User: The target is a WGR domain-containing protein from Bacillus.

Target sequence: MYWEVWEEDEKKLIVHCGYVGDTGEMYEIELYPFQRVEKEMKELADEHLANGYKELDEDELIEFVLQYDYTDDQLEEVLEKRNQVQEIMDEALGWSGNGHCDGGDIGSGTINIFTFVIDVDKALQTTLDELKNQQLLVGVKAAYVNADEDYIQVYPSEGAFNLL

Starting minibinder: MRRLRFFELELRIDGEEDDRIRITLIIYDDDDRDGDRTKVRARVIIEFEDGDTVVFDYISYLTEEELENLPESRFFERFLRRIRRRARNQRR

Predicted structure:
Amino acid sequence: MYWEVWEEDEKKLIVHCGYVGDTGEMYEIELYPFQRVEKEMKELADEHLANGYKELDEDELIEFVLQYDYTDDQLEEVLEKRNQVQEIMDEALGWSGNGHCDGGDIGSGTINIFTFVIDVDKALQTTLDELKNQQLLVGVKAAYVNADEDYIQVYPSEGAFNLL
Amino acid sequence: MRRLRFFELELRIDGEEDDRIRITLIIYDDDDRDGDRTKVRARVIIEFEDGDTVVFDYISYLTEEELENLPESRFFERFLRRIRRRARNQRR
Repeated sequence: MYWEVWEEDEKKLIVHCGYVGDTGEMYEIELYPFQRVEKEMKELADEHLANGYKELDEDELIEFVLQYDYTDDQLEEVLEKRNQVQEIMDEALGWSGNGHCDGGDIGSGTINIFTFVIDVDKALQTTLDELKNQQLLVGVKAAYVNADEDYIQVYPSEGAFNLL
Repeated sequence: MRRLRFFELELRIDGEEDDRIRITLIIYDDDDRDGDRTKVRARVIIEFEDGDTVVFDYISYLTEEELENLPESRFFERFLRRIRRRARNQRR
């Protein structure tokens, strides 16, 4: 399960919680004029730590990568695709509490979108659903980095994945 | 105000004594914020011992703390590991 809180403005906090891979629930907390955002956020976090929640360790996240091929005559289109997929993945992983988009690159005939996720299988399911809905599924490869620092392709289910 | 940073590094590909790569990083941060983070662009040039090169452009979003302490940041550590993996995969 995940739980997160952020400041929407000086007197309003947003809480988002649920199971990893699910959109979960969102609610607002309005603060009185004498309350301080940072203090109230810390108190909420401390309550969750006391109830058995743990802070997410970024070192335990798994790198999950999406790749598309391009040719030189497609460069402008593929740059837009990279930006589009980065935005889609950051929103989808954030809403499902599974991770975030780390960035993307372009070069040598591919674009790559890098994310860090808690659960690879759920990240793949979310990714395929979102890319299909946005008509970006064609041509995508997805992979994760295993314990041996190797890229393991998970979509299509067979094949080799190379970043270069 | 933009900030330019330049790094040259030499790394070994895992498991190989004679495969070294030279990495040139040109890191450029815009004053273009997305919340608490700043957009960072990096040009990466990987030179292999046989003379092959690979160039790619990378975009990421870093906190102010990460930008101020970049060589010690978790971002930089992850970034170098990713570059090493790219080099390793090319040699397979």

All structures here are modeled, so every effect on binding is a prediction rather than a measurement. What does D57N/R74Q do to the binder?

Expert: Predicted affinity decreases. The pair removes a negative charge from strand 4 and a positive one from helix 2. Neither design settles reliably on the target, so contacts cannot explain the difference. The starting design remains the reference.

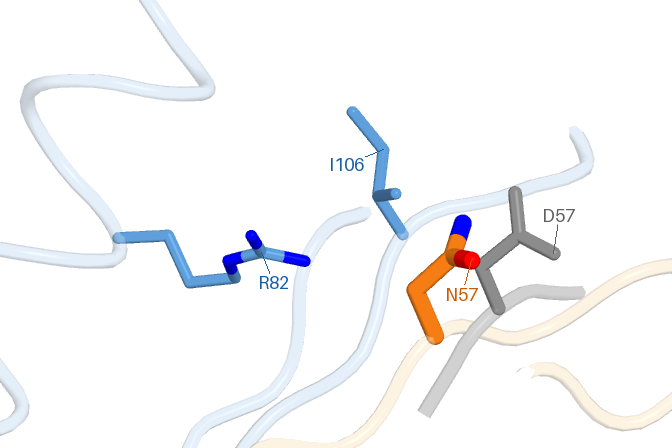
D57N near target R82 and I106, with the old side chain in gray, the new one in orange and target residues in blue. These views use one predicted model apiece and draw its polar contacts as dashes; the text follows the consensus of the predictions, so the two can differ.

User: What about Y58F/R86W?

Expert: It scores below the reference. Strand 4 loses a hydroxyl and helix 2 trades a charge for a bulky ring, but the placement is still too uncertain to suggest a cause.

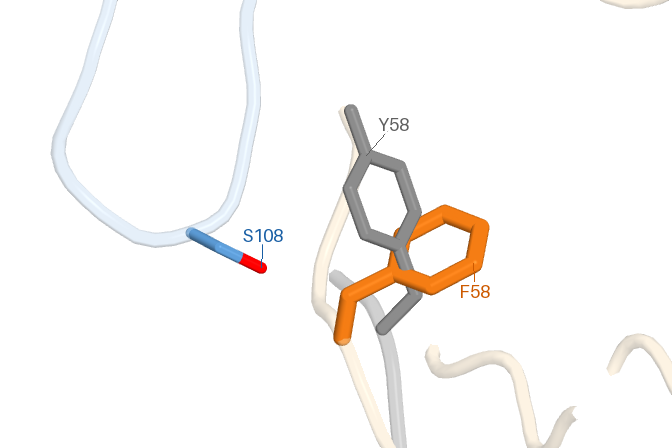
Y58F near target S108, with the old binder laid onto the new pose.

User: And V54L?

Expert: This mutation is predicted to improve binding and becomes the reference. The binder now has a credible position, with L54 on strand 4 grazing target S108. The longer side chain may help seat the strand, though so light a touch hardly explains the gain.

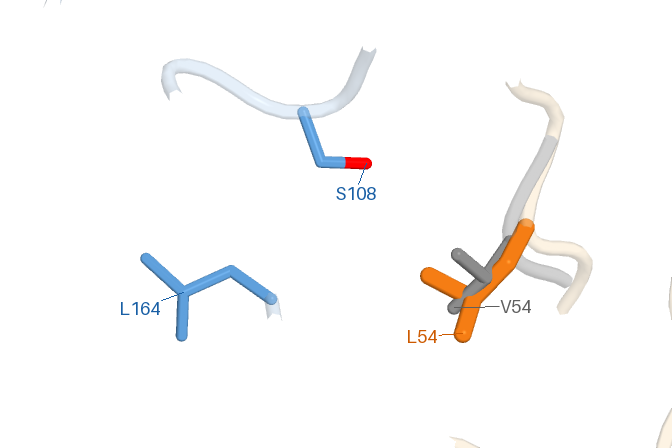
V54L with target S108 and L164.

User: How does F56I/R81Y compare?

Expert: Predicted affinity decreases sharply. In the reference, F56 on strand 4 rests against target D105, while R81 on helix 2 brushes target E149. The variant has no dependable binding mode. Losing the flat ring or the positive charge could be responsible, and this step cannot separate them.

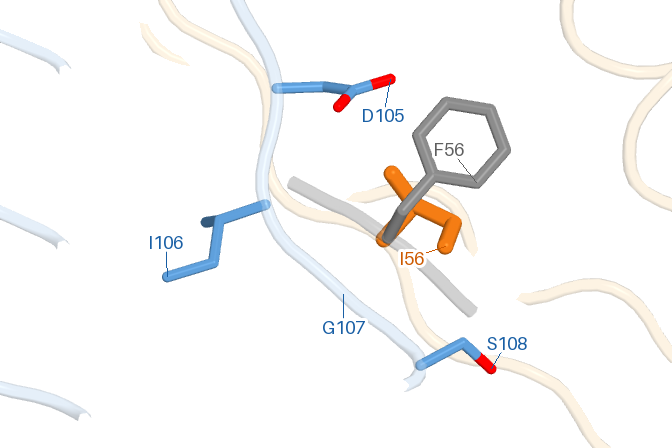
F56I with target D105, I106, G107 and S108.

User: What happens with D34K?

Expert: Predicted binding is essentially unchanged, so the reference stays. Loop residue D34 has no lasting contact, whereas lysine forms a salt bridge with target D90. Elsewhere, binder R85 gains a hydrogen bond to the backbone of target E149 but loses its bridge to target E63, and binder R78 lets go of target E58. The gains and losses may cancel.

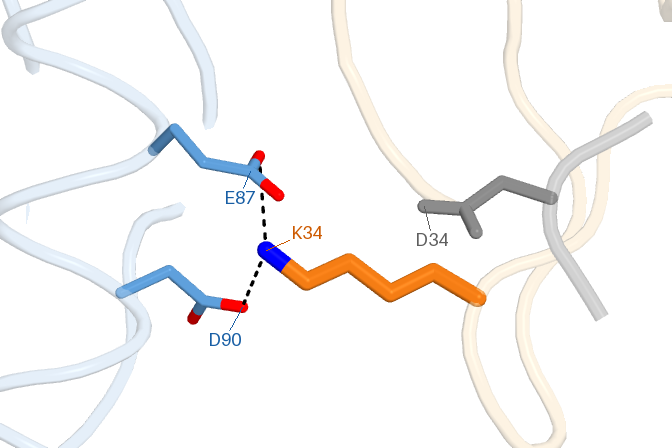
D34K with target E87 and D90.

User: What is the effect of F56S/R82E?

Expert: It is predicted to weaken binding greatly. Binder R82, on helix 2, normally pairs with target E63 and D102 and lies against target F114. Glutamate would put a negative charge beside those acids, while serine removes the ring covering target D105. Either could explain why the variant no longer docks convincingly.

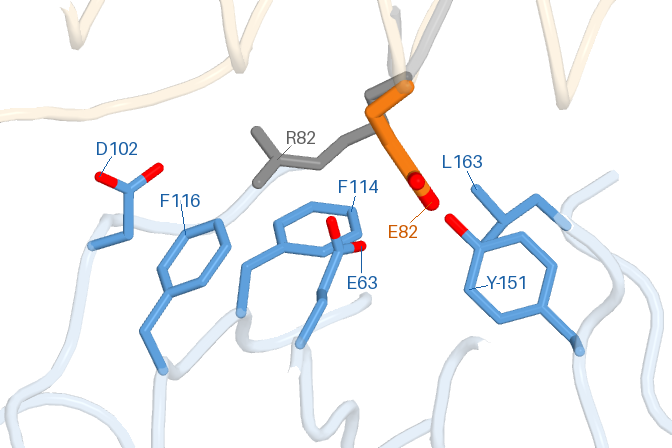
R82E laid onto the earlier pose, with target E63, D102 and F114.

User: And D57N/I59M/R86K?

Expert: This scores far below the reference. Binder D57 and I59 make backbone hydrogen bonds with target I106 and G104, joining strand 4 to a target strand. I59 also leans on target R82, and binder R86 bridges to target D105 and touches L163. These substitutions could in principle keep such contacts, yet the placement becomes uncertain, with no single mutation clearly responsible.

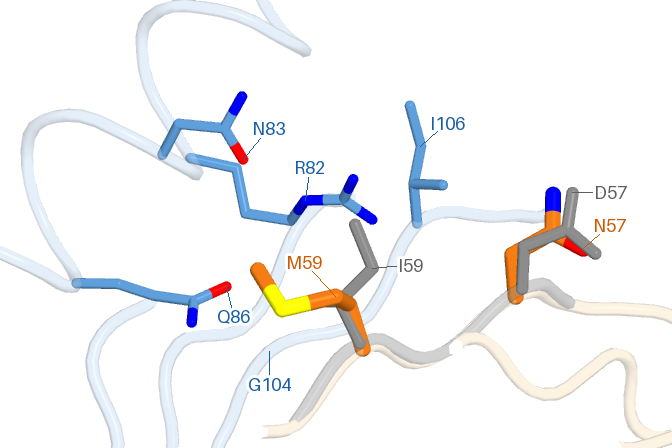
I59M and D57N laid onto the earlier pose, with target R82, G104 and I106.

User: How does F75Y/R86K fare?

Expert: Predicted affinity drops steeply, and no reliable pose remains. F75 on helix 2 only skims target D102, and tyrosine adds a hydroxyl there. Lysine keeps the charge at 86 but lacks arginine's broad guanidinium group, which may suit target D105 better. The shared R86K is a suspect, though it is not isolated.

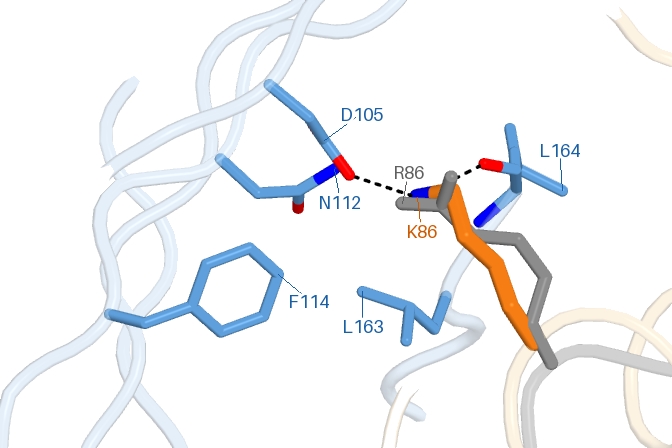
R86K with target D105, F114 and L163.

User: What does D34K/I59K do?

Expert: It is predicted to strengthen binding and becomes the reference. K34 bridges to target D90. K59 keeps the backbone bond to target G104 and adds hydrogen bonds involving target N83 and Q86, despite approaching the like-charged target R82. Binder N89 also meets target N162. Since D34K alone is neutral, I59K probably makes the difference, at least in this pairing, by reaching polar groups that isoleucine cannot bond with.

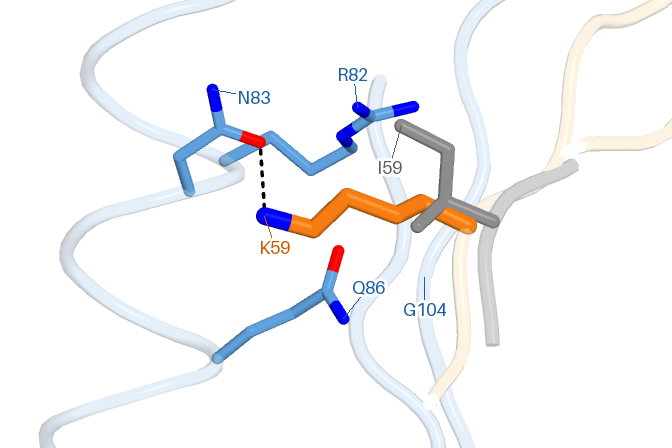
I59K with target R82, N83, Q86 and G104.

User: What about M1S/Y58L/S60T?

Expert: The variant scores above the reference and replaces it. Binder Y58 hydrogen-bonds to target D102 and lies across G103 through D105 and F114, whereas leucine makes only light contact nearby. T60 preserves serine's bond to the target D102 backbone, and position 1 stays out of the interface.

Binder R78 gains a salt bridge with target D102, although binder R74 and R78 each give up contact with target E58. Removing the tyrosine may free D102 for a charged partner, but no mutation can be credited individually.

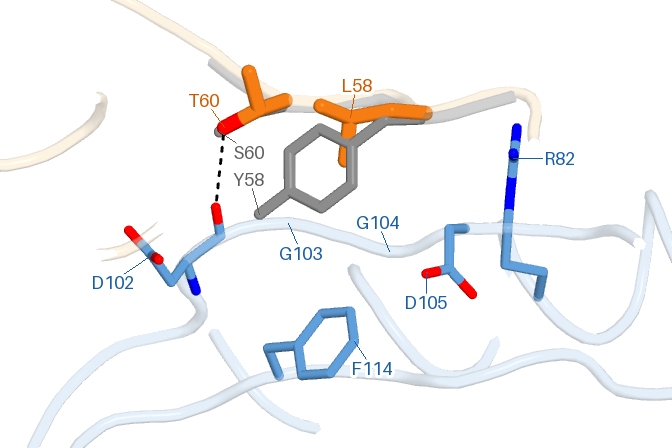
Y58L and S60T with target D102, G104, D105 and F114.

User: And R82Y/N89D?

Expert: It is predicted to bind much more weakly. Binder Y82 still touches target F114 and L163 and hydrogen-bonds to D105, but cannot replace arginine's salt bridges to E63 and D102. Further along helix 2, D89 touches target L164 in place of asparagine's contacts with N162 and L163. The binder shifts, and its K34 loses target E87 and D90. Making the helix less positive plausibly suits this acidic surface poorly.

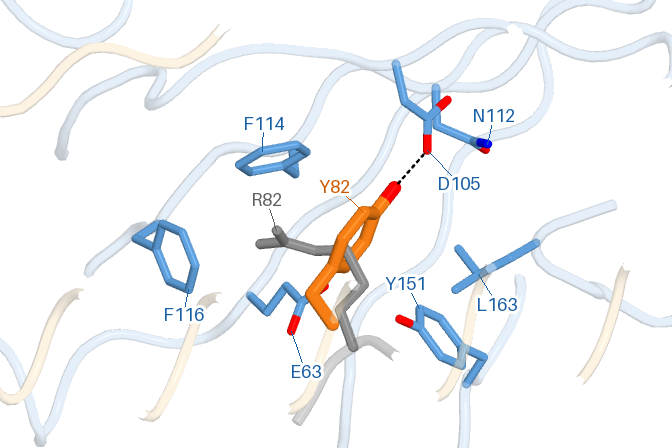
R82Y with target E63, D105, F114 and L163.

User: What happens with R85Q?

Expert: Predicted affinity decreases greatly. R85 on helix 2 bridges target E63 and E149, lies against V145 and Y151, and hydrogen-bonds to Y151. Glutamine is shorter and neutral, and with it the binder has no well-defined position. As a single mutation, this is good evidence that the site favors a long, positive side chain.

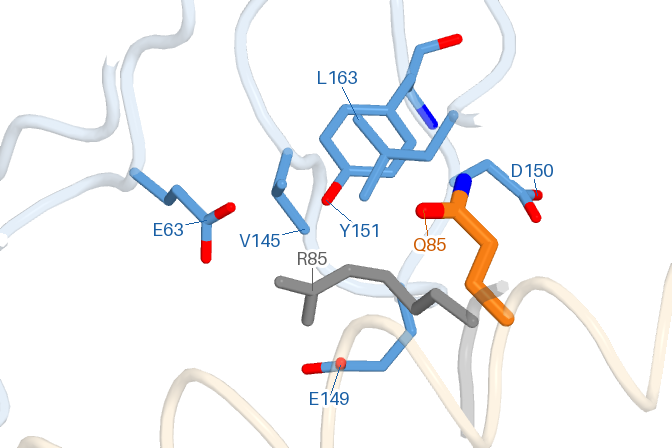
R85Q laid onto the earlier pose, with target E63, V145, E149 and Y151.

User: How does R78E/R88H compare?

Expert: It scores far below the reference. Binder R78 pairs with target D102 and rests on F116, while binder R88 pairs with target D150 and bonds to the E149 backbone. Glutamate reverses one charge and histidine largely removes the other, which probably explains the loss of a credible pose, though their shares are unknown.

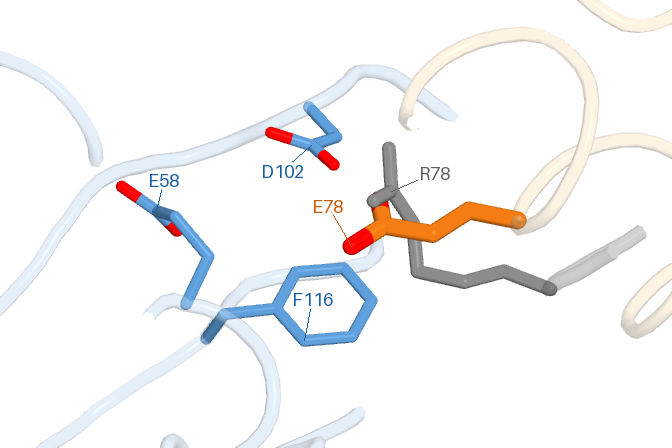
R78E with target E58, D102 and F116.

User: And L54Q/R86K?

Expert: This is predicted to impair binding severely. Binder Q54 turns a faint touch on target S108 into a hydrogen bond, and K86 retains the bridge to target D105. However, binder N89 loses target N162 and L163, and binder R78 loses some contact with target D102. The local contacts do not explain so large a drop, and keeping the charge at 86 does not prevent it.

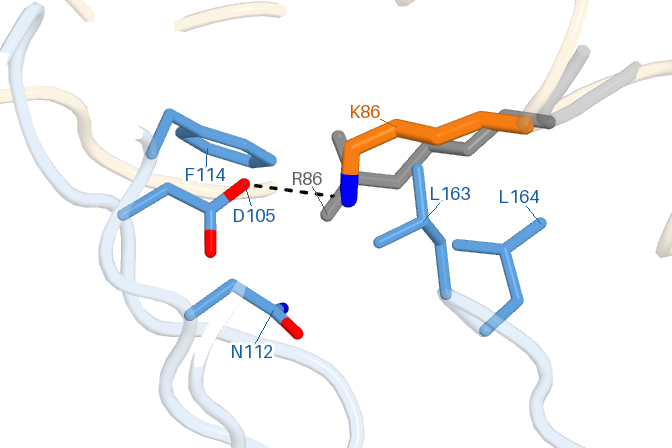
R86K with target D105, L163 and L164.

User: What is the effect of D19V/F75Y?

Expert: Predicted affinity increases, making this the reference. Position 19, on strand 2, has no lasting target contact before or after, while Y75 sits more fully against target D102 than phenylalanine does. The pose shifts: binder L58 settles onto target D105, and binder R82 touches target E63 without its former salt bridge.

Closer contact at 75 may help, as may removing an acid from a binder facing an acidic target. Tyrosine is tolerated here, which adds to the suspicion on R86K in the earlier pairing.

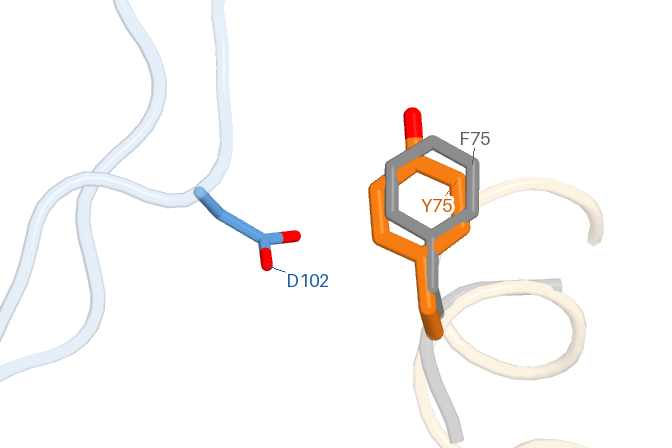
F75Y with target D102.

User: What does N89E do?

Expert: It is predicted to weaken binding greatly. Binder N89 nestles against target N162 and hydrogen-bonds to the L163 backbone. Glutamate is longer, negative and unable to donate a hydrogen bond, and the variant finds no convincing placement. A neutral amide seems better suited beside the target's C-terminus, consistent with the earlier variant containing N89D.

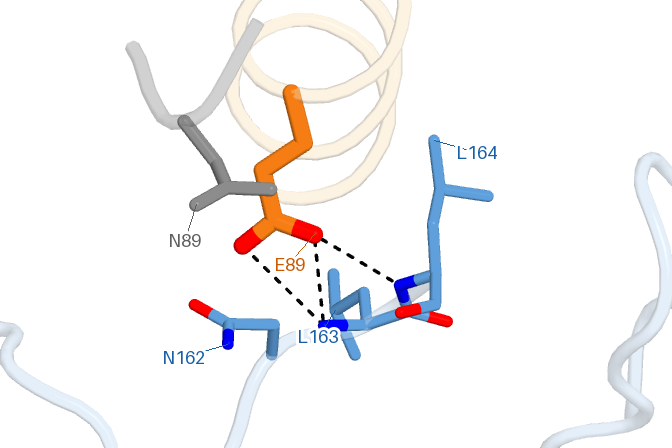
N89E with target N162, L163 and L164.

User: And D57H/R85Q/N89E?

Expert: The combination scores far below the reference, again without a dependable pose. It removes binder R85's bridges to target E63 and E149 and binder N89's bond to target L163. R85Q and N89E each cause a large predicted loss alone, so little can be learned about D57H, where the reference bonds to target I106 through its backbone.

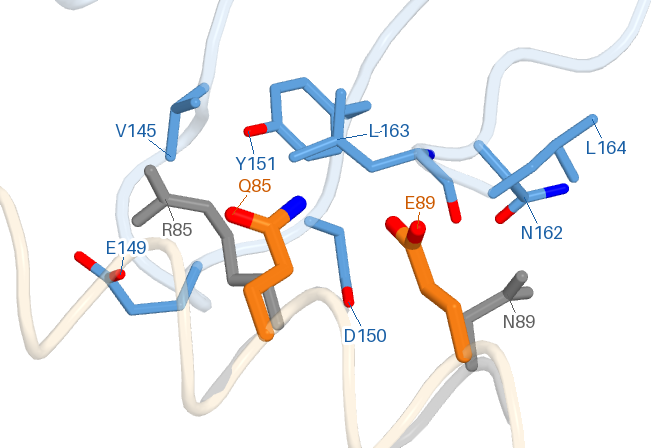
R85Q and N89E laid onto the earlier pose, with target E149, Y151, N162 and L163.

User: How does R37K/D57H fare?

Expert: It is predicted to bind far more weakly. Binder loop residue R37 forms a salt bridge with target D90, but lysine holds no lasting contact. H57 keeps the backbone bond to target I106, although the binder shifts. The missing bridge is a plausible cause, but an effect of histidine cannot be excluded.

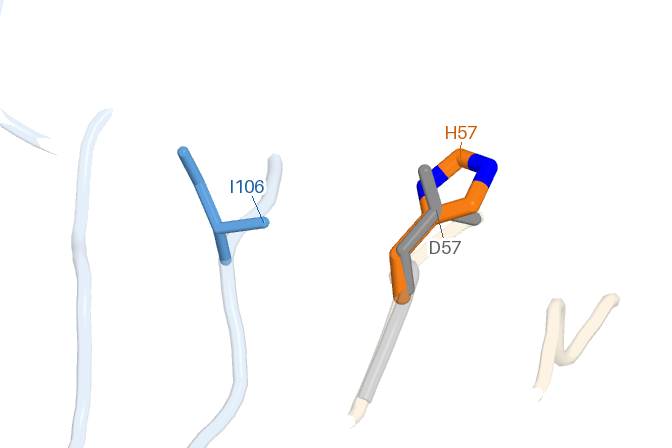
D57H with target I106, with the old binder laid onto the new pose.

User: Which design is best overall, and what does this target want?

Expert: The best carries M1S/D19V/D34K/V54L/Y58L/I59K/S60T/F75Y. It scores far above the start and has a confidently modeled interface.

Final sequence: SRRLRFFELELRIDGEEDVRIRITLIIYDDDDRKGDRTKVRARVIIEFEDGDTLVFDLKTYLTEEELENLPESRYFERFLRRIRRRARNQRR

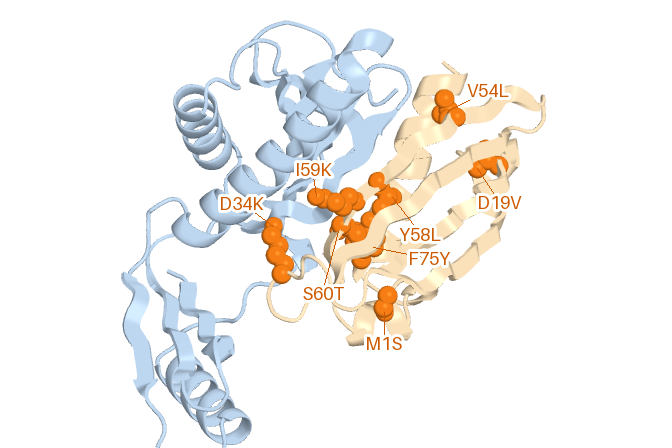
The final complex, with the target in pale blue, the binder in pale orange and side chains that differ from the start as orange spheres.

The predictions favor a positively charged helix against the target's acids. Binder R74 and R78 meet target E58, R78 and R82 meet D102, R85 meets E63 and E149, R86 meets D105, and R88 meets D150. Binder Y75 rests on target D102, and N89 supplies a neutral amide beside target N162 and L163. Single mutations support R85 and N89 most directly.

They also favor strand pairing, through the backbone of binder D57 and K59 to target I106 and G104. Around it, the binder uses leucine at 54, hydrophobic F56 and L58 over target D105, a long polar K59 toward target N83, and a hydroxyl at 60 for the target D102 backbone. Binder loop residues K34 and R37 add positive charge near target E87 and D90.

The predictions disfavor neutralizing R85 or placing an acid at binder position 89. From combined mutations, they also caution against acids at 78 or 82, replacing F56 or D57, and assuming that lysine can stand in for arginine at 37 or 86.